Researcher: The target is a peptidase from Acinetobacter, with this sequence: MCVLTLTGCQQSTHLSPTIPANLLEPCADLQKLESGQGKEVLLWSIDTVAKYNDCKAKHGAIVKALK

The starting design is a 94-residue minibinder: SNRHYIAVRMFALSVRISIRLENFEFLSEAYDFFKEIMRPKVEKNPRIRERFDKVAEILDEVLENGISSEETLNEVLEHMRPLAEVVKEDEAAN

Folding the sequences together gives this model.
């Protein structure tokens, strides 16, 4: 039951959002593109986009957790 | 992560660039790596294999004959689109 406060019934005093520890790890660094060979460029682009997507998802999860 | 879907998308860009520049060495190198990356999906999923084989048939001919026409490029890319979608569905399900 809401007890202490005005009409804005909040249960908490110092409840902080819980952010899983894995989300607080820094995003991966991008690798340097060392050559223009087709295999290396394709590998680099796949790796780079994957790292970006993972970092973006991590950021989104943190934002959601903070509401 | 959706790494195989990303691989299809990035390879489609590699195809577009390499054919327009007539850089078939680059295309051959990217294609060899793309086949390697996609092998697990092609082996496990008949829908992916079917779409992959259509793309491979065209690219094998492109590399064998040095084809650089916009018509052939558009044909490859039109088959790559459904490949990307089937791979996306597979990764979402697994």
């Amino acid at each position: 039951m809401c007890v202490l406060t005005l009409t804005g019934c909040q249960q908490s005093t110092h409840l902080s959002p819980t952010i899983p520890a894995n989300l607080l790890e820094p995003c991966a660094d991008l690798q340097k593109l060392e050559s223009g060979q087709g295999k290396e460029v394709l590998l680099w682009s796949i790796d780079t986009v994957a790292k970006y997507n993972d970092c973006k998802a991590k950021h989104g999860a943190i934002v959601k957790a903070l509401k | 992560s959706n790494r195989h879907y990303i691989a299809v998308r990035m390879f489609a860009l590699s195809v577009r660039i390499s054919i327009r520049l007539e850089n078939f060495e680059f295309l051959s190198e990217a294609y060899d790596f793309f086949k390697e990356i996609m092998r697990p999906k092609v082996e496990k999923n008949p829908r992916i294999r079917e779409r992959f084989d259509k793309v491979a048939e065209i690219l094998d001919e492109v590399l064998e004959n040095g084809i650089s026409s916009e018509e052939t490029l558009n044909e490859v890319l039109e088959h790559m689109r459904p490949l990307a979608e089937v791979v996306k569905e597979d990764e979402a399900a697994n």

Where do they meet?

Modeller: All structures and outcomes here are computed predictions, and none comes from an assay. The site is a helical stretch of the target from Gly38 to Asn53, plus loop residues Gly36 and Gln37.

From the binder's first helix, Ile6, Ala7, Met10 and Phe11 cover a largely hydrophobic strip around target Leu42, Ile46 and Val49, while Arg3 forms a salt bridge with target Asp47. From its second helix, Phe26, Glu29 and Ala30 surround target Gly38, with Phe33 alongside.

Researcher: Binder Met10 lies against target Ser45, Ile46 and Val49, and Phe33 against target Lys39, Leu42 and Leu43. What do M10Q and F33Y do?

Modeller: They bring a large predicted gain, and this design becomes the parent sequence, the basis for further replacements. Both residues keep those neighbours, and Gln10 adds a hydrogen bond to Ser45. Its amide plausibly satisfies a hydroxyl in otherwise greasy surroundings, though the two replacements cannot be credited separately.

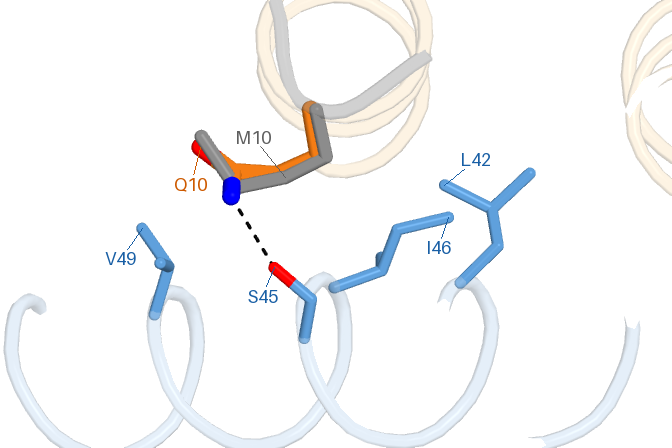
M10Q, with the old side chain gray, the new one orange, and target Leu42, Ser45, Ile46 and Val49 blue. Each close-up shows one of several predicted models, with close polar atoms joined by dashes; only those that persist from model to model count as bonds in the text.

Researcher: What about I6V with Q10I? Binder Ile6 touches target Ile46, Val49 and Ala50, and Gln10 has that bond to Ser45.

Modeller: Predicted binding is much weaker, and the binder cannot be placed reliably. Isoleucine has no side-chain partner for a hydroxyl and valine shortens the reach at position 6, so either could contribute.

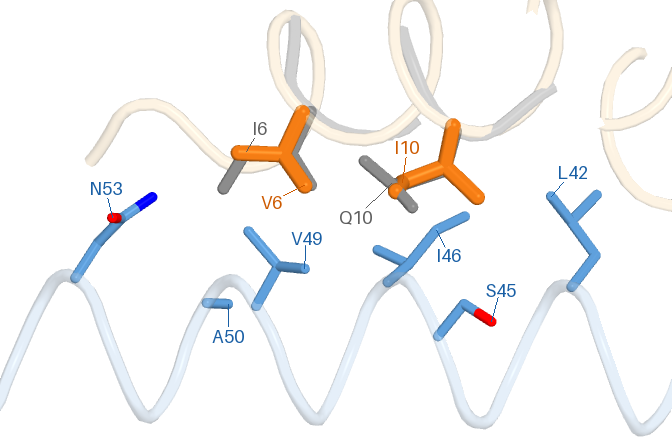
Q10I and I6V beside target Ser45, Ile46, Val49 and Ala50.

Researcher: Binder Phe11 rests on target Leu42, and Phe26 on target Gln37, Gly38 and Val41. How do F11V and F26G fare?

Modeller: The design is far inferior to the parent sequence by the score, with no dependable bound structure. Removing two aromatic rings probably costs packing surface, and glycine may also loosen the second helix.

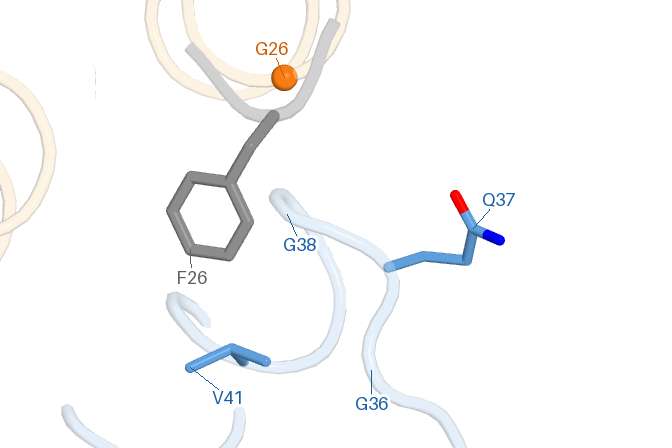
F26G beside target Gly36, Gln37, Gly38 and Val41.

Researcher: And S14T with A30T? Binder Ser14 only grazes target Leu42, while Ala30 in the parent sequence sits against target Gly38 and Leu42.

Modeller: The predicted effect is negative. Both threonines keep the same contacts, so these do not explain the loss. One possibility is that threonine, which branches next to the backbone, suits these helices poorly.

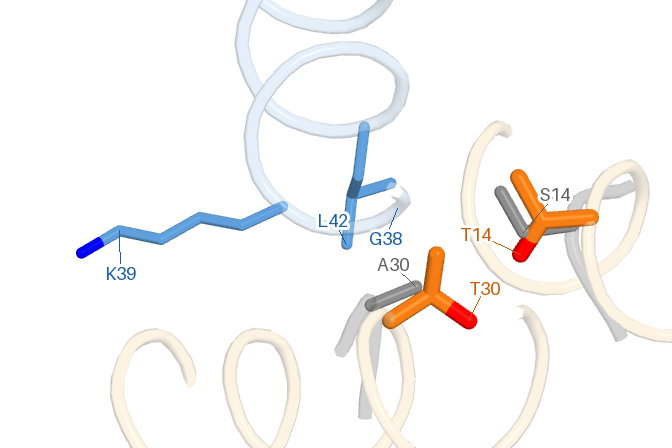
A30T and S14T near target Gly38, Lys39 and Leu42.

Researcher: Suppose F11V comes with E29W. Binder Phe11 touches target Leu42, and Glu29 lies against target Gly38, hydrogen bonding to its backbone.

Modeller: That gives a large predicted loss. Val11 still reaches Leu42, but Trp29 lies on target Lys39, Leu42 and Leu43, without the backbone bond. Contacts shift elsewhere too: binder Tyr33 gains target Ile46 while Ala7 loses it, and binder Gln10 loses target Val49. The pair seems to disturb the seating of both helices.

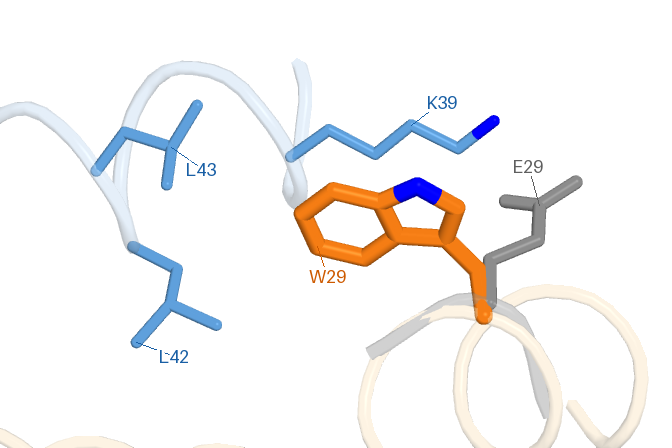
E29W by target Lys39, Leu42 and Leu43, with the old binder laid onto the new pose.

Researcher: What of Q10I and L13I? Binder Gln10 meets target Ser45, Ile46 and Val49, whereas Leu13 has no consistent target contact.

Modeller: They are expected to reduce affinity sharply. No reliable complex emerges. The missing amide at position 10 is again a suspect, although Ile13 could affect the binder's own helix.

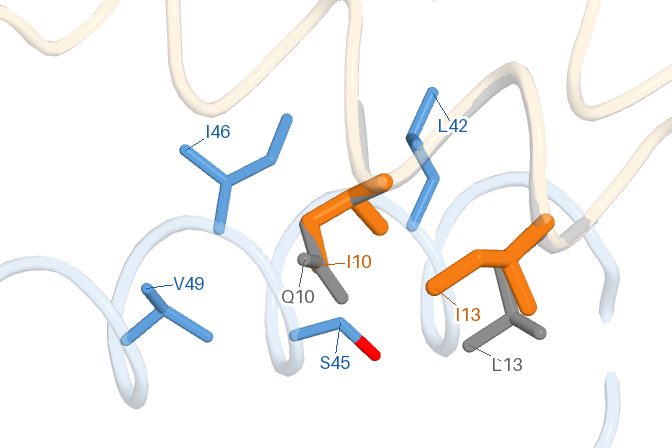
Q10I and L13I with target Leu42, Ser45, Ile46 and Val49.

Researcher: How about Q10L with A30H, changing the binder's partner for target Ser45 and its alanine against target Gly38 and Leu42?

Modeller: By the score, this is far inferior, and the binder's placement is uncertain. Leucine resembles glutamine in size but cannot make its hydrogen bond, and histidine may be too bulky for the close approach to Gly38.

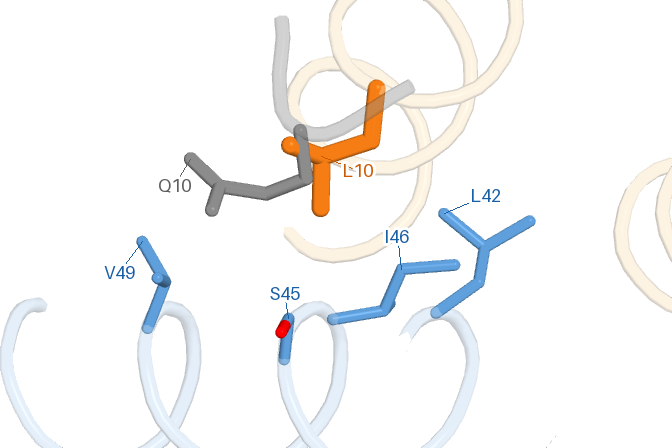
Q10L beside target Leu42, Ser45, Ile46 and Val49.

Researcher: Binder Glu29 bonds to the backbone of target Gly38, which Ala30 also touches. What happens with E29T and A30K?

Modeller: The predicted effect is strongly negative. The binder sits differently, with Thr29 making no persistent contact and Lys30 forming a salt bridge to target Asp47. That new charge pair apparently cannot make up for the original fit around Gly38.

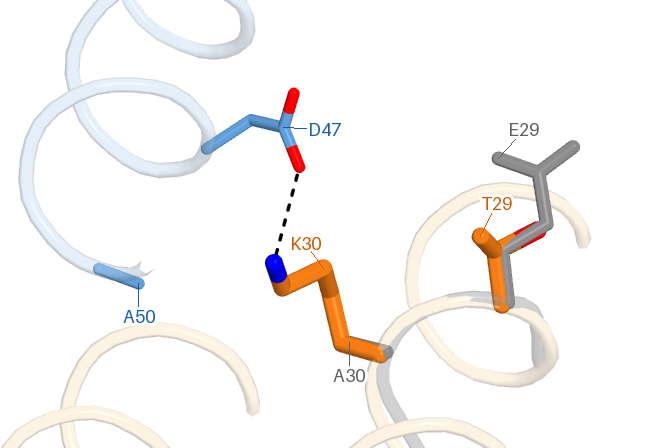
A30K and E29T with target Asp47 and Ala50, the old binder laid onto the new pose.

Researcher: And F26L with A30V? Binder Phe26 covers target Gln37, Gly38 and Val41, next to Ala30 on target Gly38 and Leu42.

Modeller: Predicted binding is far weaker, leaving no trustworthy pose to inspect. Every enlargement of Ala30 accompanies a loss, which suggests limited room there, although each comes with another replacement.

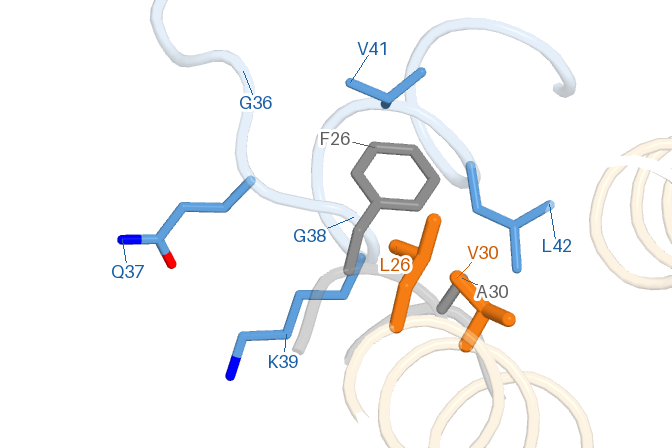
A30V and F26L near target Gln37, Gly38, Val41 and Leu42.

Researcher: What do Q10L and F11M do, where binder Gln10 bonds to target Ser45 and Phe11 leans on target Leu42?

Modeller: A large predicted loss follows, and the bound arrangement is unresolved. Both new side chains are hydrophobic, so matching the strip's greasy character seems insufficient. The result fits a preference for glutamine at position 10, but losing the ring at 11 may matter too.

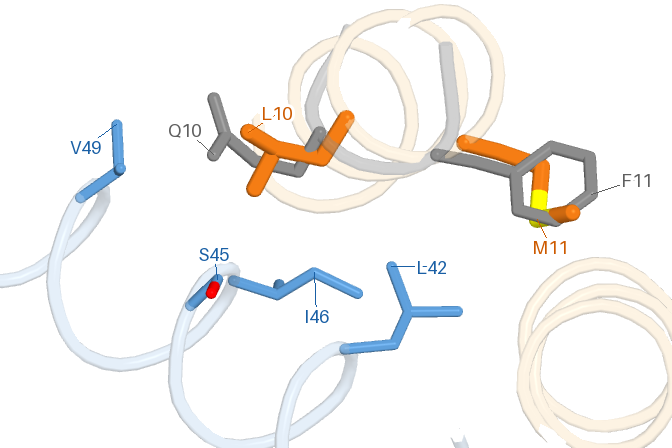
Q10L and F11M beside target Leu42, Ser45, Ile46 and Val49.

Researcher: Binder Ser14 just brushes target Leu42, as Ile37 does target Ile46. What about S14L and I37L?

Modeller: These are expected to enhance affinity, and both enter the parent sequence. Leu14 settles against target Val41 and Leu42, while Leu37 still only skims Ile46. Leucine favors helices and probably extends the hydrophobic contact from position 14, though its share is not isolated.

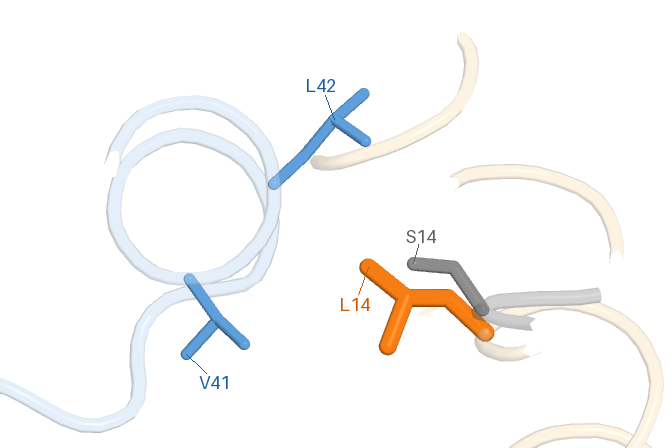
S14L beside target Val41 and Leu42.

Researcher: How does that parent sequence take F26L and E29R? Binder Phe26 touches target Gln37, Gly38 and Val41, and Glu29 bonds to the Gly38 backbone.

Modeller: Predicted binding becomes much weaker, with no credible placement. Glutamate can accept a hydrogen bond from a backbone NH exposed at the start of a helix. Arginine's side chain cannot, and its positive charge is less suited there, which could explain the loss.

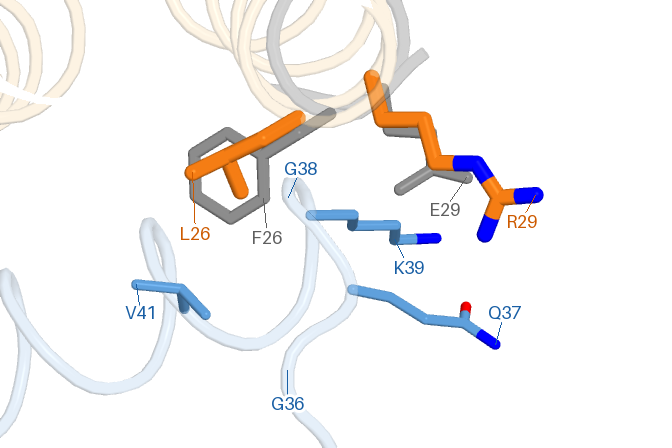
F26L and E29R near target Gln37, Gly38, Lys39 and Val41.

Researcher: What about I6A and Y33W? Binder Ile6 contacts target Ile46, Val49 and Ala50, and Tyr33 contacts target Lys39, Leu42 and Leu43.

Modeller: The design is greatly inferior by the score, and its contacts cannot be assigned with confidence. Alanine may leave the hydrophobic patch uncovered, while tryptophan may crowd position 33.

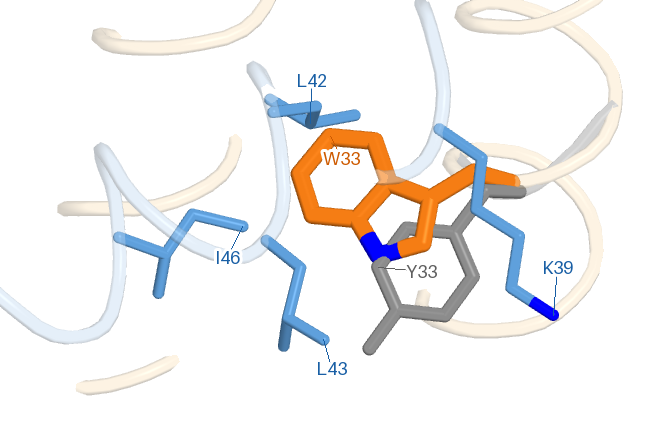
Y33W by target Lys39, Leu42, Leu43 and Ile46, with the variant laid onto the earlier design's pose.

Researcher: Consider N2L with F26L. Binder Asn2 is in a loop with no regular target contact, and Phe26 lies over target Gln37, Gly38 and Val41.

Modeller: The predicted effect is about neutral, so the parent sequence stays. Leu2 finds no lasting partner, and Leu26 makes only glancing contact with target Gly36 and Gly38. Unless Leu2 compensates, the ring is dispensable, which points toward A30V and E29R in the earlier losses involving F26L.

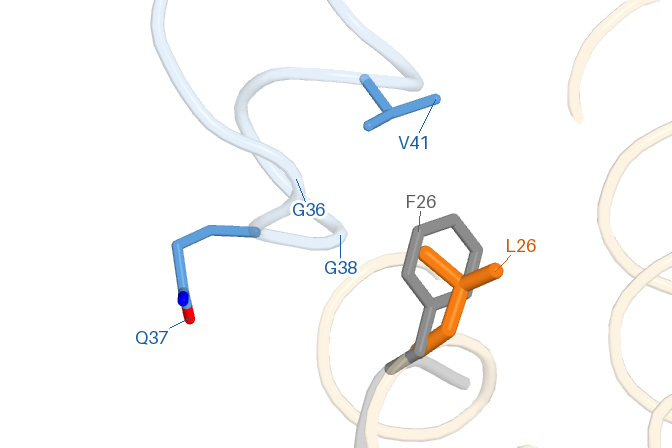
F26L beside target Gly36, Gln37, Gly38 and Val41.

Researcher: Binder Ala7 sits against target Ile46, and Leu14 against target Val41 and Leu42. What comes of A7V and L14F?

Modeller: There is a large predicted loss. Val7 keeps Ile46, and Phe14 adds target Ser45 to its neighbours, but binder Tyr33 loses Leu42. The added bulk may wedge the surfaces apart, so reaching another residue need not mean a better fit.

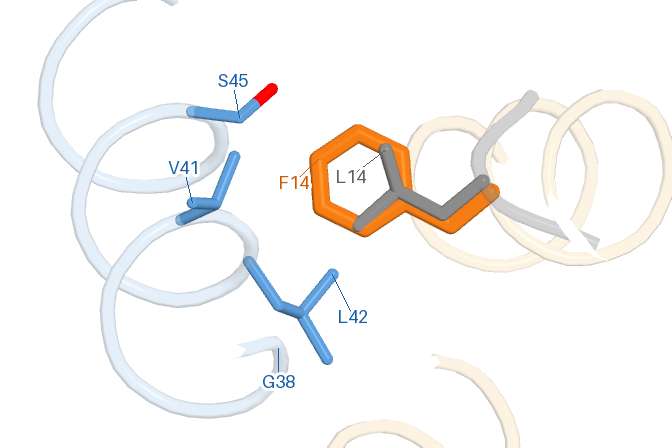
L14F beside target Gly38, Val41, Leu42 and Ser45.

Researcher: And Y33A with R81E? Binder Tyr33 meets target Lys39, Leu42 and Leu43, while Arg81, on the fourth helix, has no stable target contact.

Modeller: Predicted binding is stronger, and both replacements are kept. Ala33 touches only Lys39, Glu81 remains outside the interface, and binder Leu37 now rests on target Leu43. Removing the ring may let the second helix settle closer, though the charge reversal at 81 could also contribute.

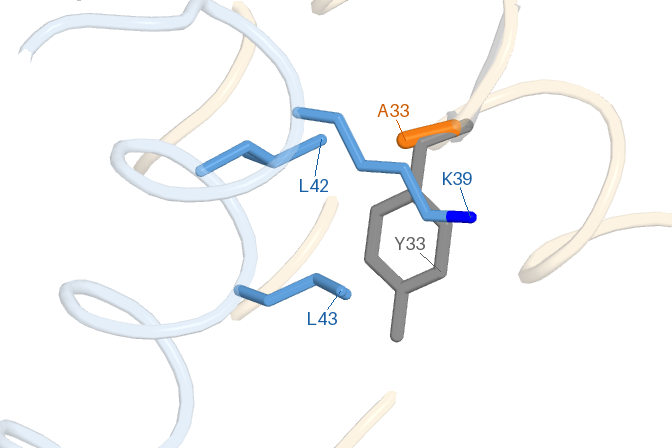
Y33A beside target Lys39, Leu42 and Leu43.

Researcher: Which design is best overall?

Modeller: That one, carrying M10Q, S14L, F33A, I37L and R81E relative to the start. It is far superior to the starting design by the score, and its interface is predicted with confidence. Its sequence is: SNRHYIAVRQFALLVRISIRLENFEFLSEAYDAFKELMRPKVEKNPRIRERFDKVAEILDEVLENGISSEETLNEVLEHMEPLAEVVKEDEAAN

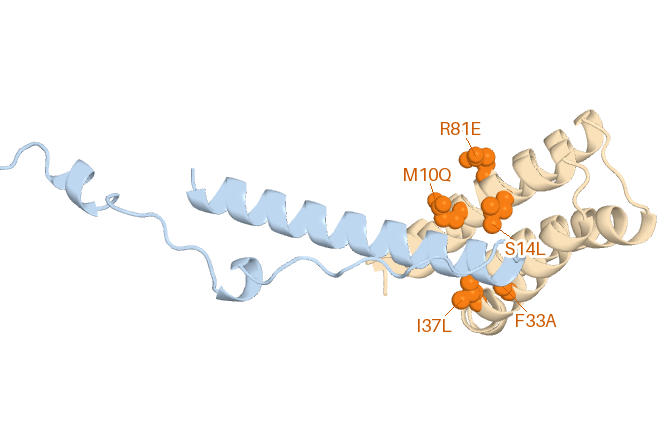
The final complex, with the target pale blue, the binder pale orange, and side chains that differ from the start as orange spheres.

Researcher: What does this target want from a binder?

Modeller: The predictions favor hydrophobic cover along the target helix, with precisely placed polar groups. Binder Ile6 and a small Ala7 meet target Ile46, Phe11 and Leu14 cover target Leu42, and Leu37 reaches target Leu43. The polar links run from binder Gln10 to target Ser45, Glu29 to the target's Gly38 backbone, and Arg3, which is never varied, to target Asp47. Alanine suits binder positions 30 and 33, while 26 appears to accept phenylalanine or leucine.

They disfavor designs that swap binder Gln10 for leucine or isoleucine, replace Glu29, shrink Ile6 or Phe11, or put glycine at 26. Added bulk at 7 or 30, phenylalanine at 14 and tryptophan at 33 also accompany predicted losses. Because the replacements come in pairs, each preference for a single position remains an inference.